The target was a helix-turn-helix transcriptional regulator from Ruegeria.

Target sequence: MTEITHMKQPVLAAAGGMVERDVLYSTQDLAAILGVSPRTVERWRQDGRGPKVTRLYQNAPPKYRGLHILEALEASAER

Starting binder sequence: SSAAVIARLRRELESLMEAAERSGSPEAQEFLRIFRRFLRFREAFMPEDDEDEDDVEAFRRFIQRIASFVEAAQ

The predicted pose of the binder on its target:
Amino acid sequence: MTEITHMKQPVLAAAGGMVERDVLYSTQDLAAILGVSPRTVERWRQDGRGPKVTRLYQNAPPKYRGLHILEALEASAER
Amino acid sequence: SSAAVIARLRRELESLMEAAERSGSPEAQEFLRIFRRFLRFREAFMPEDDEDEDDVEAFRRFIQRIASFVEAAQ
């Protein structure tokens, strides 16, 4: 542990063992990360809840950027 | 019922997390801090009536993943 990279990387690497900032995750991926069913993630999306959704083009399947997943986790921790 | 199974799994997870905290490993403690955020997020957004067999299985796999991280961090 003598890496001189960013101090934030060890914390994000621990969370990033499950979520990487620059990766696009599917509904199924997010469900696995959070320990819920894909149907539950779909319901969150219908209700306007959960992490910010990204669509690469009009009518594309929804994707979740790892950055936005991590932001949602931080927001829930403040409550 | 699914709710009863999830309640039992939650107690097992809390037991695992307490044991990991007692180990004193800095890596394990950092994982626990992050995993508590995941658990809080899950609990904040799970409606009472939506815990079905698929949710039980997903939660079981979540617990196994946490246990694996804790074991590897020791």

All complexes described here were modelled, and every binding outcome is a prediction rather than a measurement.

Trial 1 introduced E30R+R37K into the starting binder, and binding was predicted to improve. In helix 2, Lys37 kept the salt bridge that Arg37 had made with target Glu74 but gave up its packing against target Ala77. Glu30 had rested on target Val11, whereas Arg30 found no steady partner. The benefit may have been indirect, since binder Ile34 and Phe38 gained contact with target Gly17, and binder Phe45 gained a backbone hydrogen bond to target Arg49. This variant became the current lead.

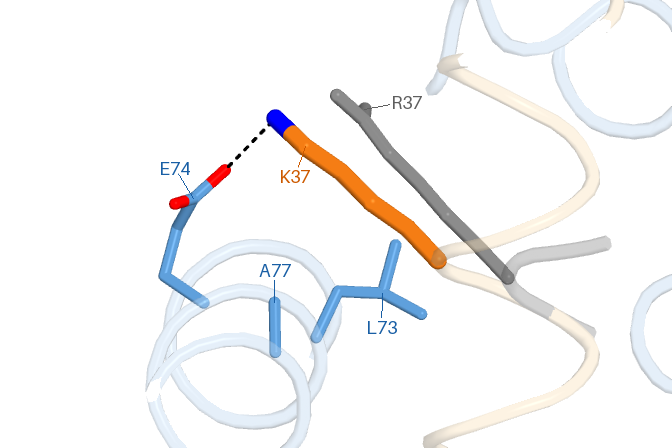
R37K beside target Leu73, Glu74 and Ala77, with the old side chain gray, the new one orange and target residues blue. These views use one predicted model apiece and draw its polar contacts as dashes; some don't hold up in repeat predictions, and the text doesn't count them.

Trial 2 tested D54W+F69I, by the model's reckoning a far weaker binder than the current lead. In helix 3, Asp54 had grazed target Ser37, and Phe69 had packed against target Ala15 and Gly16. The variant could not be placed reliably on the target, so neither mutation could be singled out. Both were dropped.

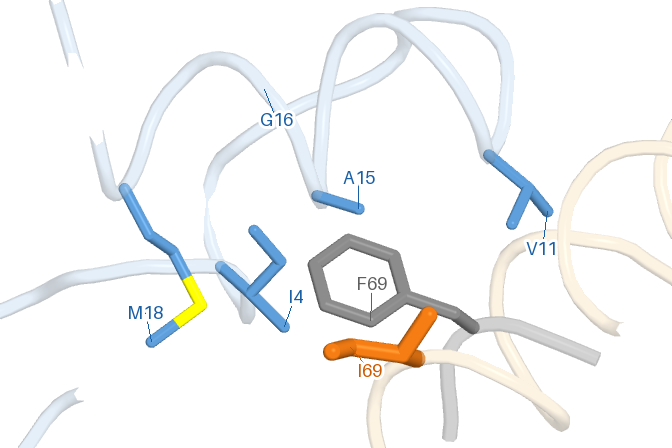
F69I near target Val11, Ala15, Gly16 and Met18.

In trial 3, our model estimated that F41D+F45L diminished binding. On helix 2, Phe41 had nestled among target Leu34, Trp44, Pro51, Ala72, Leu73 and Ser76, while Phe45 lay against target Trp44, Arg49 and Gly50. No dependable complex emerged, but burying a charged aspartate in that largely nonpolar pocket would probably be costly. The current lead stood.

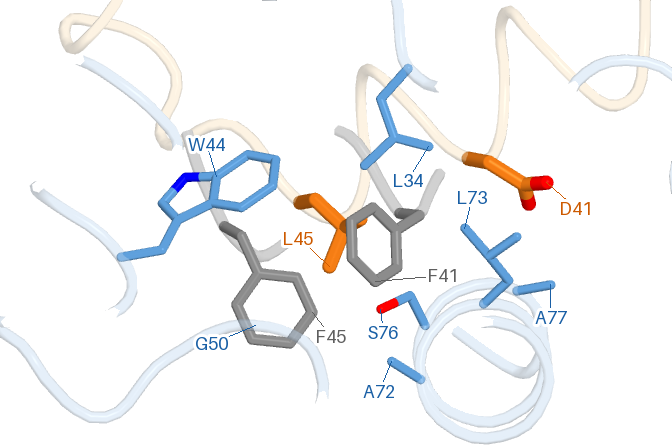
F41D+F45L among target Leu34, Trp44, Gly50 and Leu73.

With D49Y+D55K introduced in trial 4, binding was expected to weaken sharply. Binder Asp49, in a loop, had no lasting contact, but Asp55 had hydrogen-bonded to target Ser37 and Thr40, including the Ser37 backbone. A long, positive lysine may have suited that polar site poorly, although the variant's position was too uncertain to confirm this. The pair was discarded.

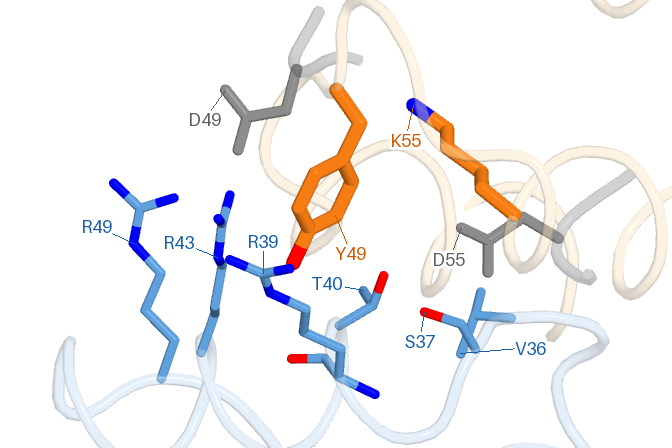
D49Y+D55K near target Ser37, Arg39, Thr40 and Arg43.

The D50E+F69T variant of trial 5 was, by the model's reckoning, a stronger binder than the current lead. In the loop, Asp50 had only brushed target Arg43. The longer Glu50 packed against it and formed salt bridges with target Arg43 and Arg49, which plausibly outweighed the like charge of nearby target Asp47. Binder Thr69 exchanged the phenylalanine's packing for a light touch on target Leu12. Both mutations were carried forward.

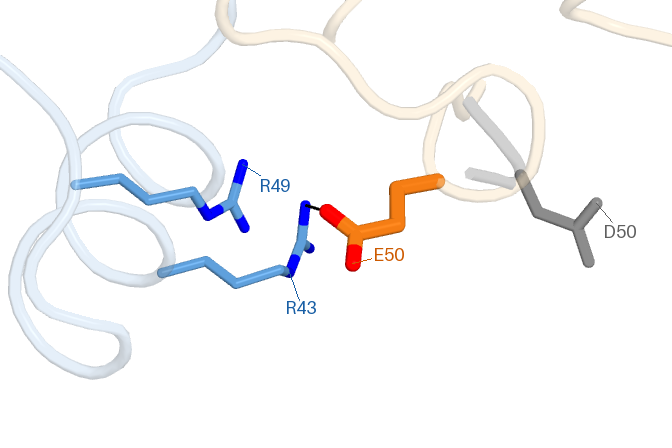
D50E beside target Arg43 and Arg49.

For trial 6, our model estimated that K37R+F59L reduced binding. Binder Lys37 now only skimmed target Leu73, and arginine made similarly faint contacts with target Leu73, Glu74 and Ala77. Binder position 59 grazed target Gly35 with either side chain. Apart from binder Phe41 losing contact with target Ser76, little explained the decline, and the current lead was kept.

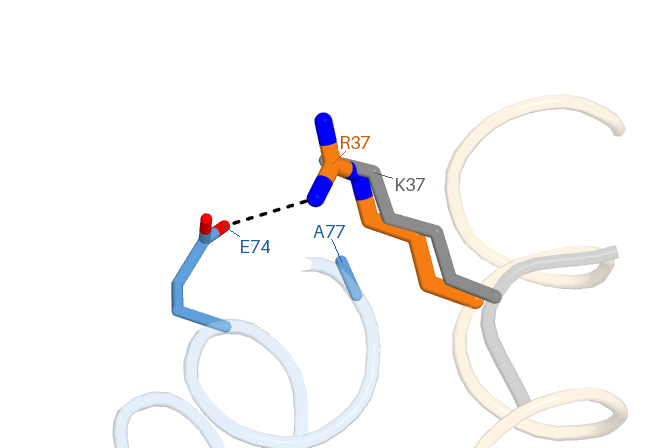
K37R beside target Glu74 and Ala77.

When trial 7 introduced F31M+R42N, binding was predicted to weaken. Arg42 in helix 2 had hydrogen-bonded to the backbone of target Gly35 and leaned on target Val36. Asn42 bonded to the backbone of target Leu34 and Gly35 but lost that packing, perhaps because it was too short. Binder Met46 and Ala58 also lost contact with target Thr40 and Gly35, respectively. Binder Met31, replacing an unengaged phenylalanine, merely brushed target Gly16 and Gly17. Neither mutation was retained.

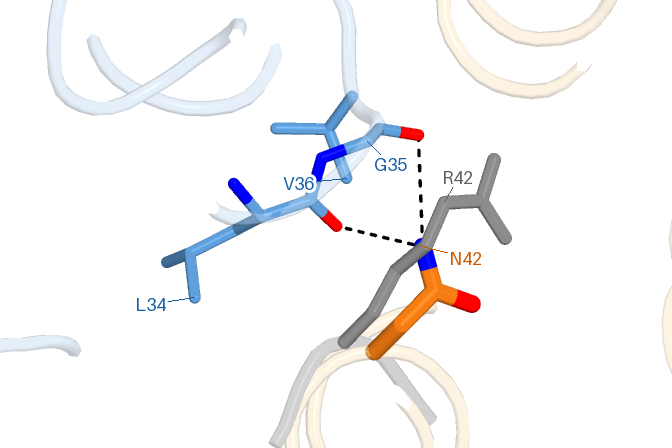
R42N beside target Leu34, Gly35 and Val36.

Trial 8 made F45Y+D55L, which the model reckoned a much weaker binder than the current lead. Tyrosine added a hydroxyl to the ring that had lain on target Trp44 and Arg49, and leucine's side chain could not reproduce the aspartate's hydrogen bonds to target Ser37 and Thr40. Either might have been disruptive, but there was no trustworthy structure to decide between them. The variant was set aside.

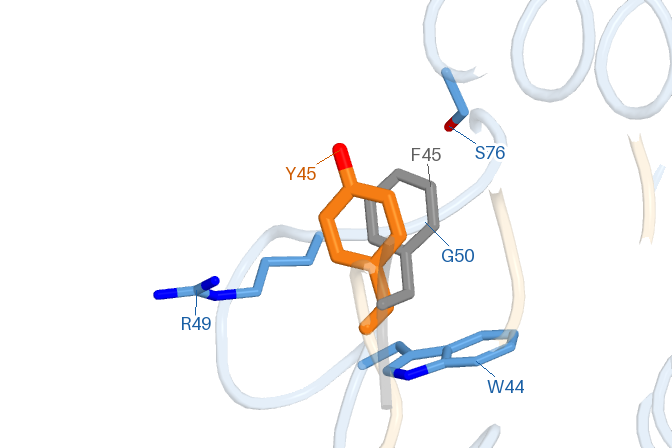
F45Y near target Trp44, Arg49, Gly50 and Ser76.

In trial 9, our model estimated that L13A+F38K boosted binding. Position 13, in helix 1, had no steady target contact before or after. In helix 2, Phe38 had packed against target Ala15, Ile33, Leu34 and Leu73, and Lys38 kept all but Ala15. Lysine's hydrocarbon stem could evidently stand in for much of the ring. Binder Lys37 also gained packing against target Glu74, although the contacts did not fully account for the improvement. The variant became the current lead.

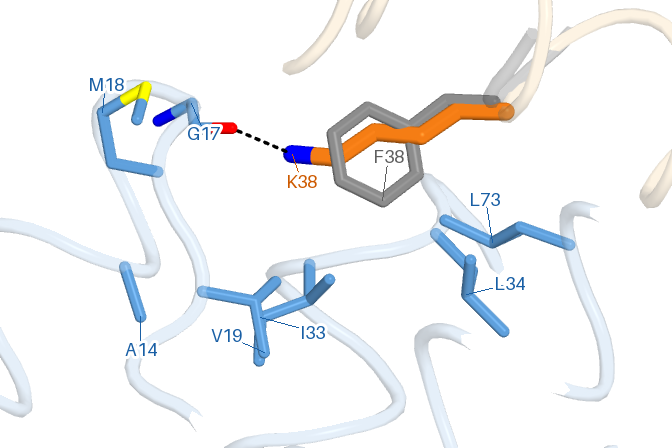
F38K among target Ala14, Gly17, Ile33, Leu34 and Leu73.

With F41Y+F45W introduced in trial 10, binding was expected to stay about the same. Binder Tyr41 occupied the same pocket as the phenylalanine, missing only target Pro51, and binder Trp45 preserved the packing and backbone hydrogen bonds with target Trp44 and Arg49. These aromatic replacements seemed tolerated without offering a net advantage, so the current lead remained.

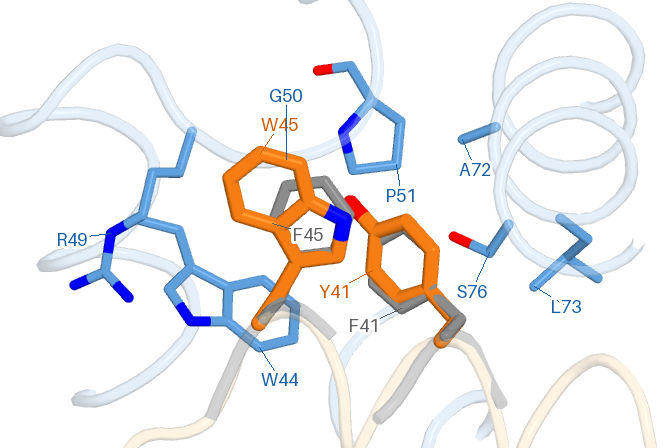
F41Y+F45W among target Trp44, Arg49, Pro51 and Leu73.

Trial 11 produced E50W+R65F, by the model's reckoning a weaker binder than the current lead. Binder Trp50 spread over target Thr40, Arg43 and Trp44 but forfeited the salt bridge to target Arg49, which also lost its backbone hydrogen bond with binder Phe45. In helix 3, Phe65 added packing against target Leu12 while losing the arginine's hydrogen bond to the backbone of target Ala32. The extra nonpolar contact apparently did not repay the polar losses, and the pair was dropped.

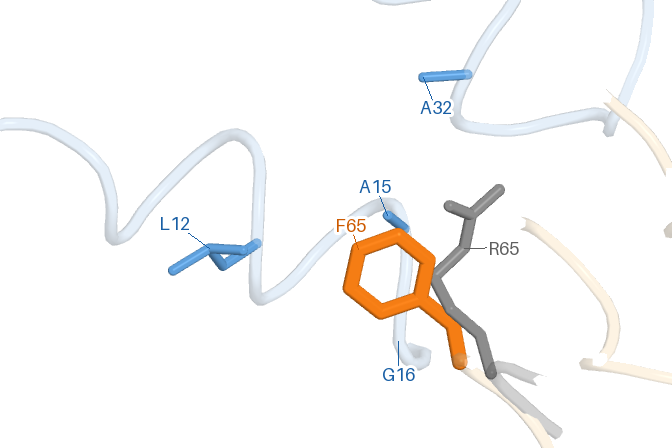
R65F near target Leu12, Ala15, Gly16 and Ala32.

Our model estimated that R42N+M46L, in trial 12, greatly diminished binding. Binder Asn42 again bonded to the target backbone without packing on target Val36. In the loop, Met46 had lain across target Val36 and Thr40, which the shorter, branched leucine scarcely reached. Binder Phe45 also let go of target Arg49, suggesting a wider loosening. The current lead was unchanged.

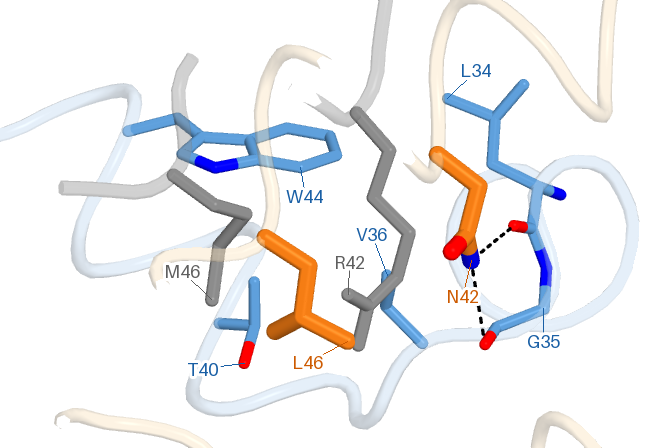
R42N+M46L near target Leu34, Gly35, Val36 and Thr40.

Once E50T+D54N was introduced in trial 13, binding was predicted to weaken. Binder position 54 grazed target Ser37 either way, but the short, neutral Thr50 had no stable contact in place of the glutamate's salt bridge to target Arg49. That loss was the likelier cause, though binder Phe41 also slipped off target Pro51. Neither mutation was kept.

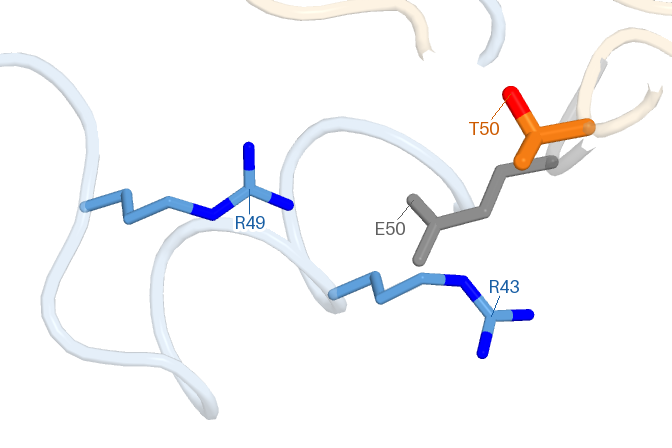
E50T beside target Arg43 and Arg49.

Trial 14 tested I34S+D55S, which the model reckoned a stronger binder than the current lead. Ile34 in helix 2 had rested against target Gly17, whereas Ser34 hydrogen-bonded to its backbone, which glycine leaves accessible. Binder Ser55 surrendered the aspartate's hydrogen bonds and only brushed target Gly35 and Ser37. Those bonds were thus dispensable here, suggesting that any harm from lysine or leucine earlier involved their bulk or chemistry. Both serines joined the current lead.

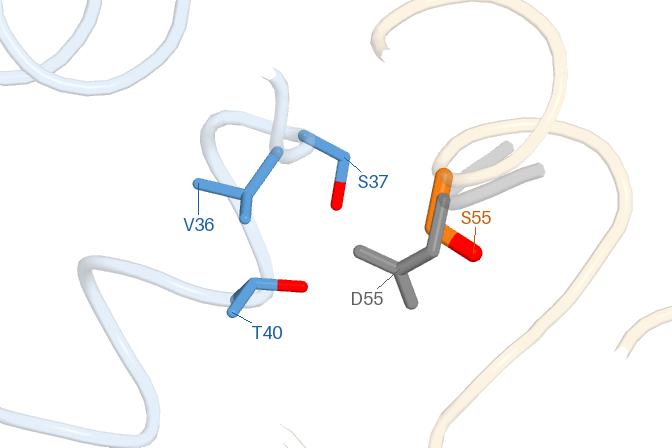
D55S beside target Val36, Ser37 and Thr40.

In trial 15, our model estimated that R42N+E43I cut binding substantially. Position 43 in helix 2 made no steady target contact with either residue. Binder Asn42 lacked the arginine's packing against target Gly35 and Val36, and binder Glu50 lost its salt bridge to target Arg49. Suspicion again fell on R42N, although it was not tested alone. The variant was rejected.

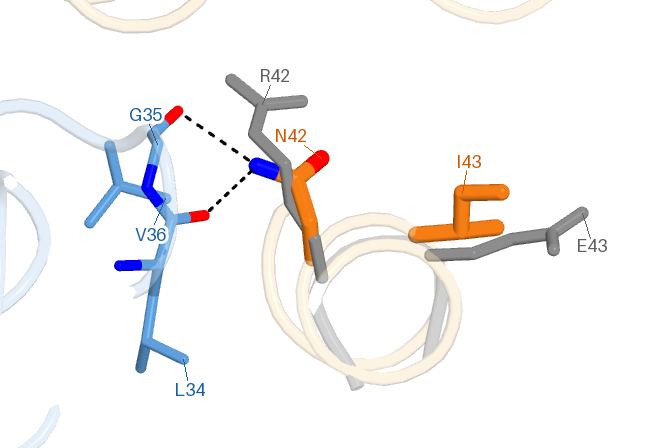
R42N+E43I near target Leu34, Gly35 and Val36.

With F31R+S55D introduced in trial 16, predicted binding stayed about the same. Binder Asp55 recovered its hydrogen bonds to target Ser37 and Thr40, while binder Arg31 traded the phenylalanine's packing on target Gly17 for glancing contact with target Gly16 and Met18. A gain and a loss may have cancelled, or neither mattered much. The current lead kept Phe31 and Ser55.

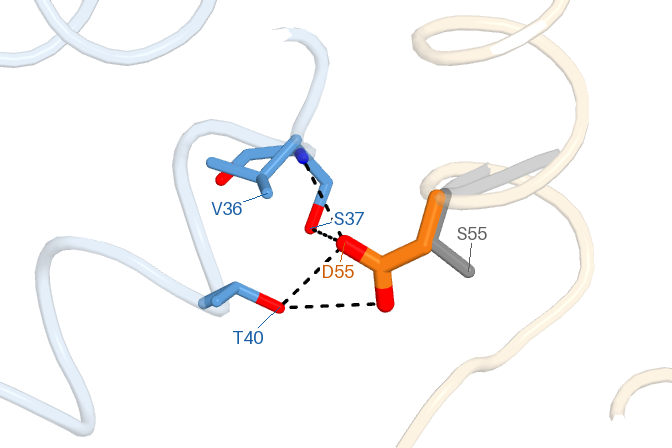
S55D beside target Val36, Ser37 and Thr40.

The E50A+F59S variant of trial 17 was, by the model's reckoning, a far weaker binder than the current lead. Binder Ala50 lost the glutamate's salt bridges to target Arg43 and Arg49. Binder Ser59 grazed target Gly35 as the phenylalanine had, but removing a large ring might have unsettled helix 3, where Phe62 lost contact with target Ile33. Both mutations were discarded.

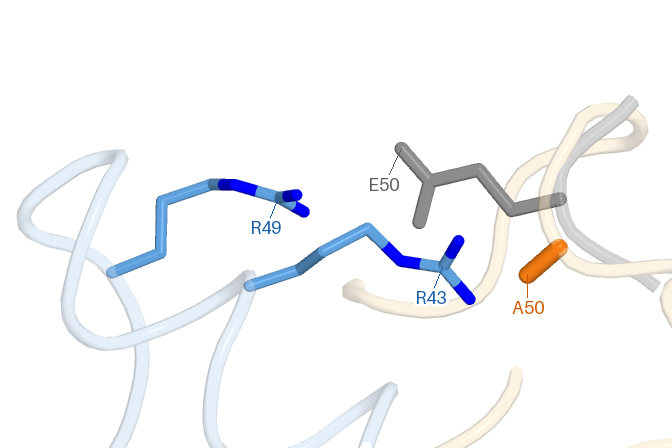
E50A beside target Arg43 and Arg49.

For trial 18, our model estimated that K38Q+R42N strongly diminished binding. In the current lead, Lys38 hydrogen-bonded to the backbone of target Ala14 and Gly17 and packed against target Ile33, Leu34 and Leu73. Gln38 retained only the Ile33 contact, and binder Asn42 again lost the arginine's packing. Both mutations may have contributed, and neither was adopted.

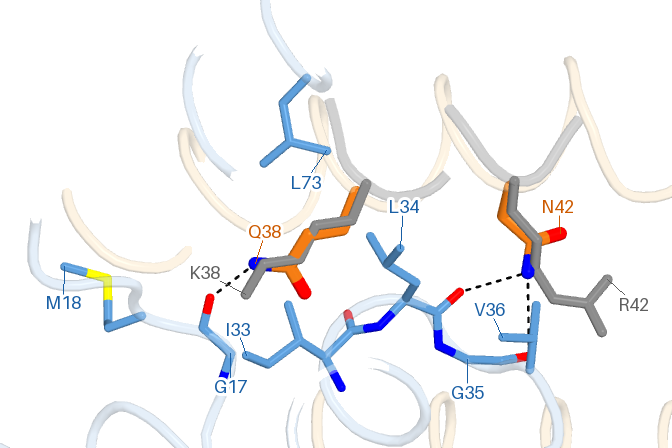
K38Q+R42N among target Gly17, Ile33, Leu34, Gly35 and Val36.

The best design overall came from trial 14 and carried L13A+E30R+I34S+R37K+F38K+D50E+D55S+F69T. It was predicted to bind far better than the starting binder, with a confidently modelled interface.

Final binder sequence: SSAAVIARLRREAESLMEAAERSGSPEAQRFLRSFRKKLRFREAFMPEDEEDEDSVEAFRRFIQRIASTVEAAQ

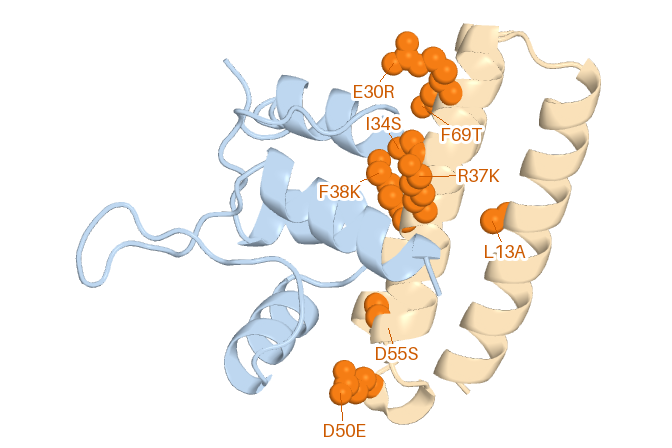
The final complex, with the target pale blue, the binder pale orange and side chains that differ from the start as orange spheres.

Because mutations came in pairs, preferences at single positions remained inferences. The predictions favored an interface carried by helix 2, with an aromatic residue at binder position 41 in the pocket around target Leu34, Trp44 and Leu73, and another at 45 against target Trp44. They also favored long side chains that could both pack and hydrogen-bond to the target backbone, namely binder Lys38 and Arg42. Alongside these, binder Ser34 reached the backbone of target Gly17, and binder Lys37 paired with target Glu74.

Beyond that helix, the predictions favored glutamate at loop position 50, long and acidic enough to bridge target Arg43 and Arg49. In helix 3, they accepted a small polar serine or aspartate at 55 and a threonine at 69, which bonded to the backbone of target Gly16 in the final complex. They argued against aspartate at binder position 41, asparagine at 42, uncharged residues at 50, and bulkier side chains such as lysine or leucine at 55.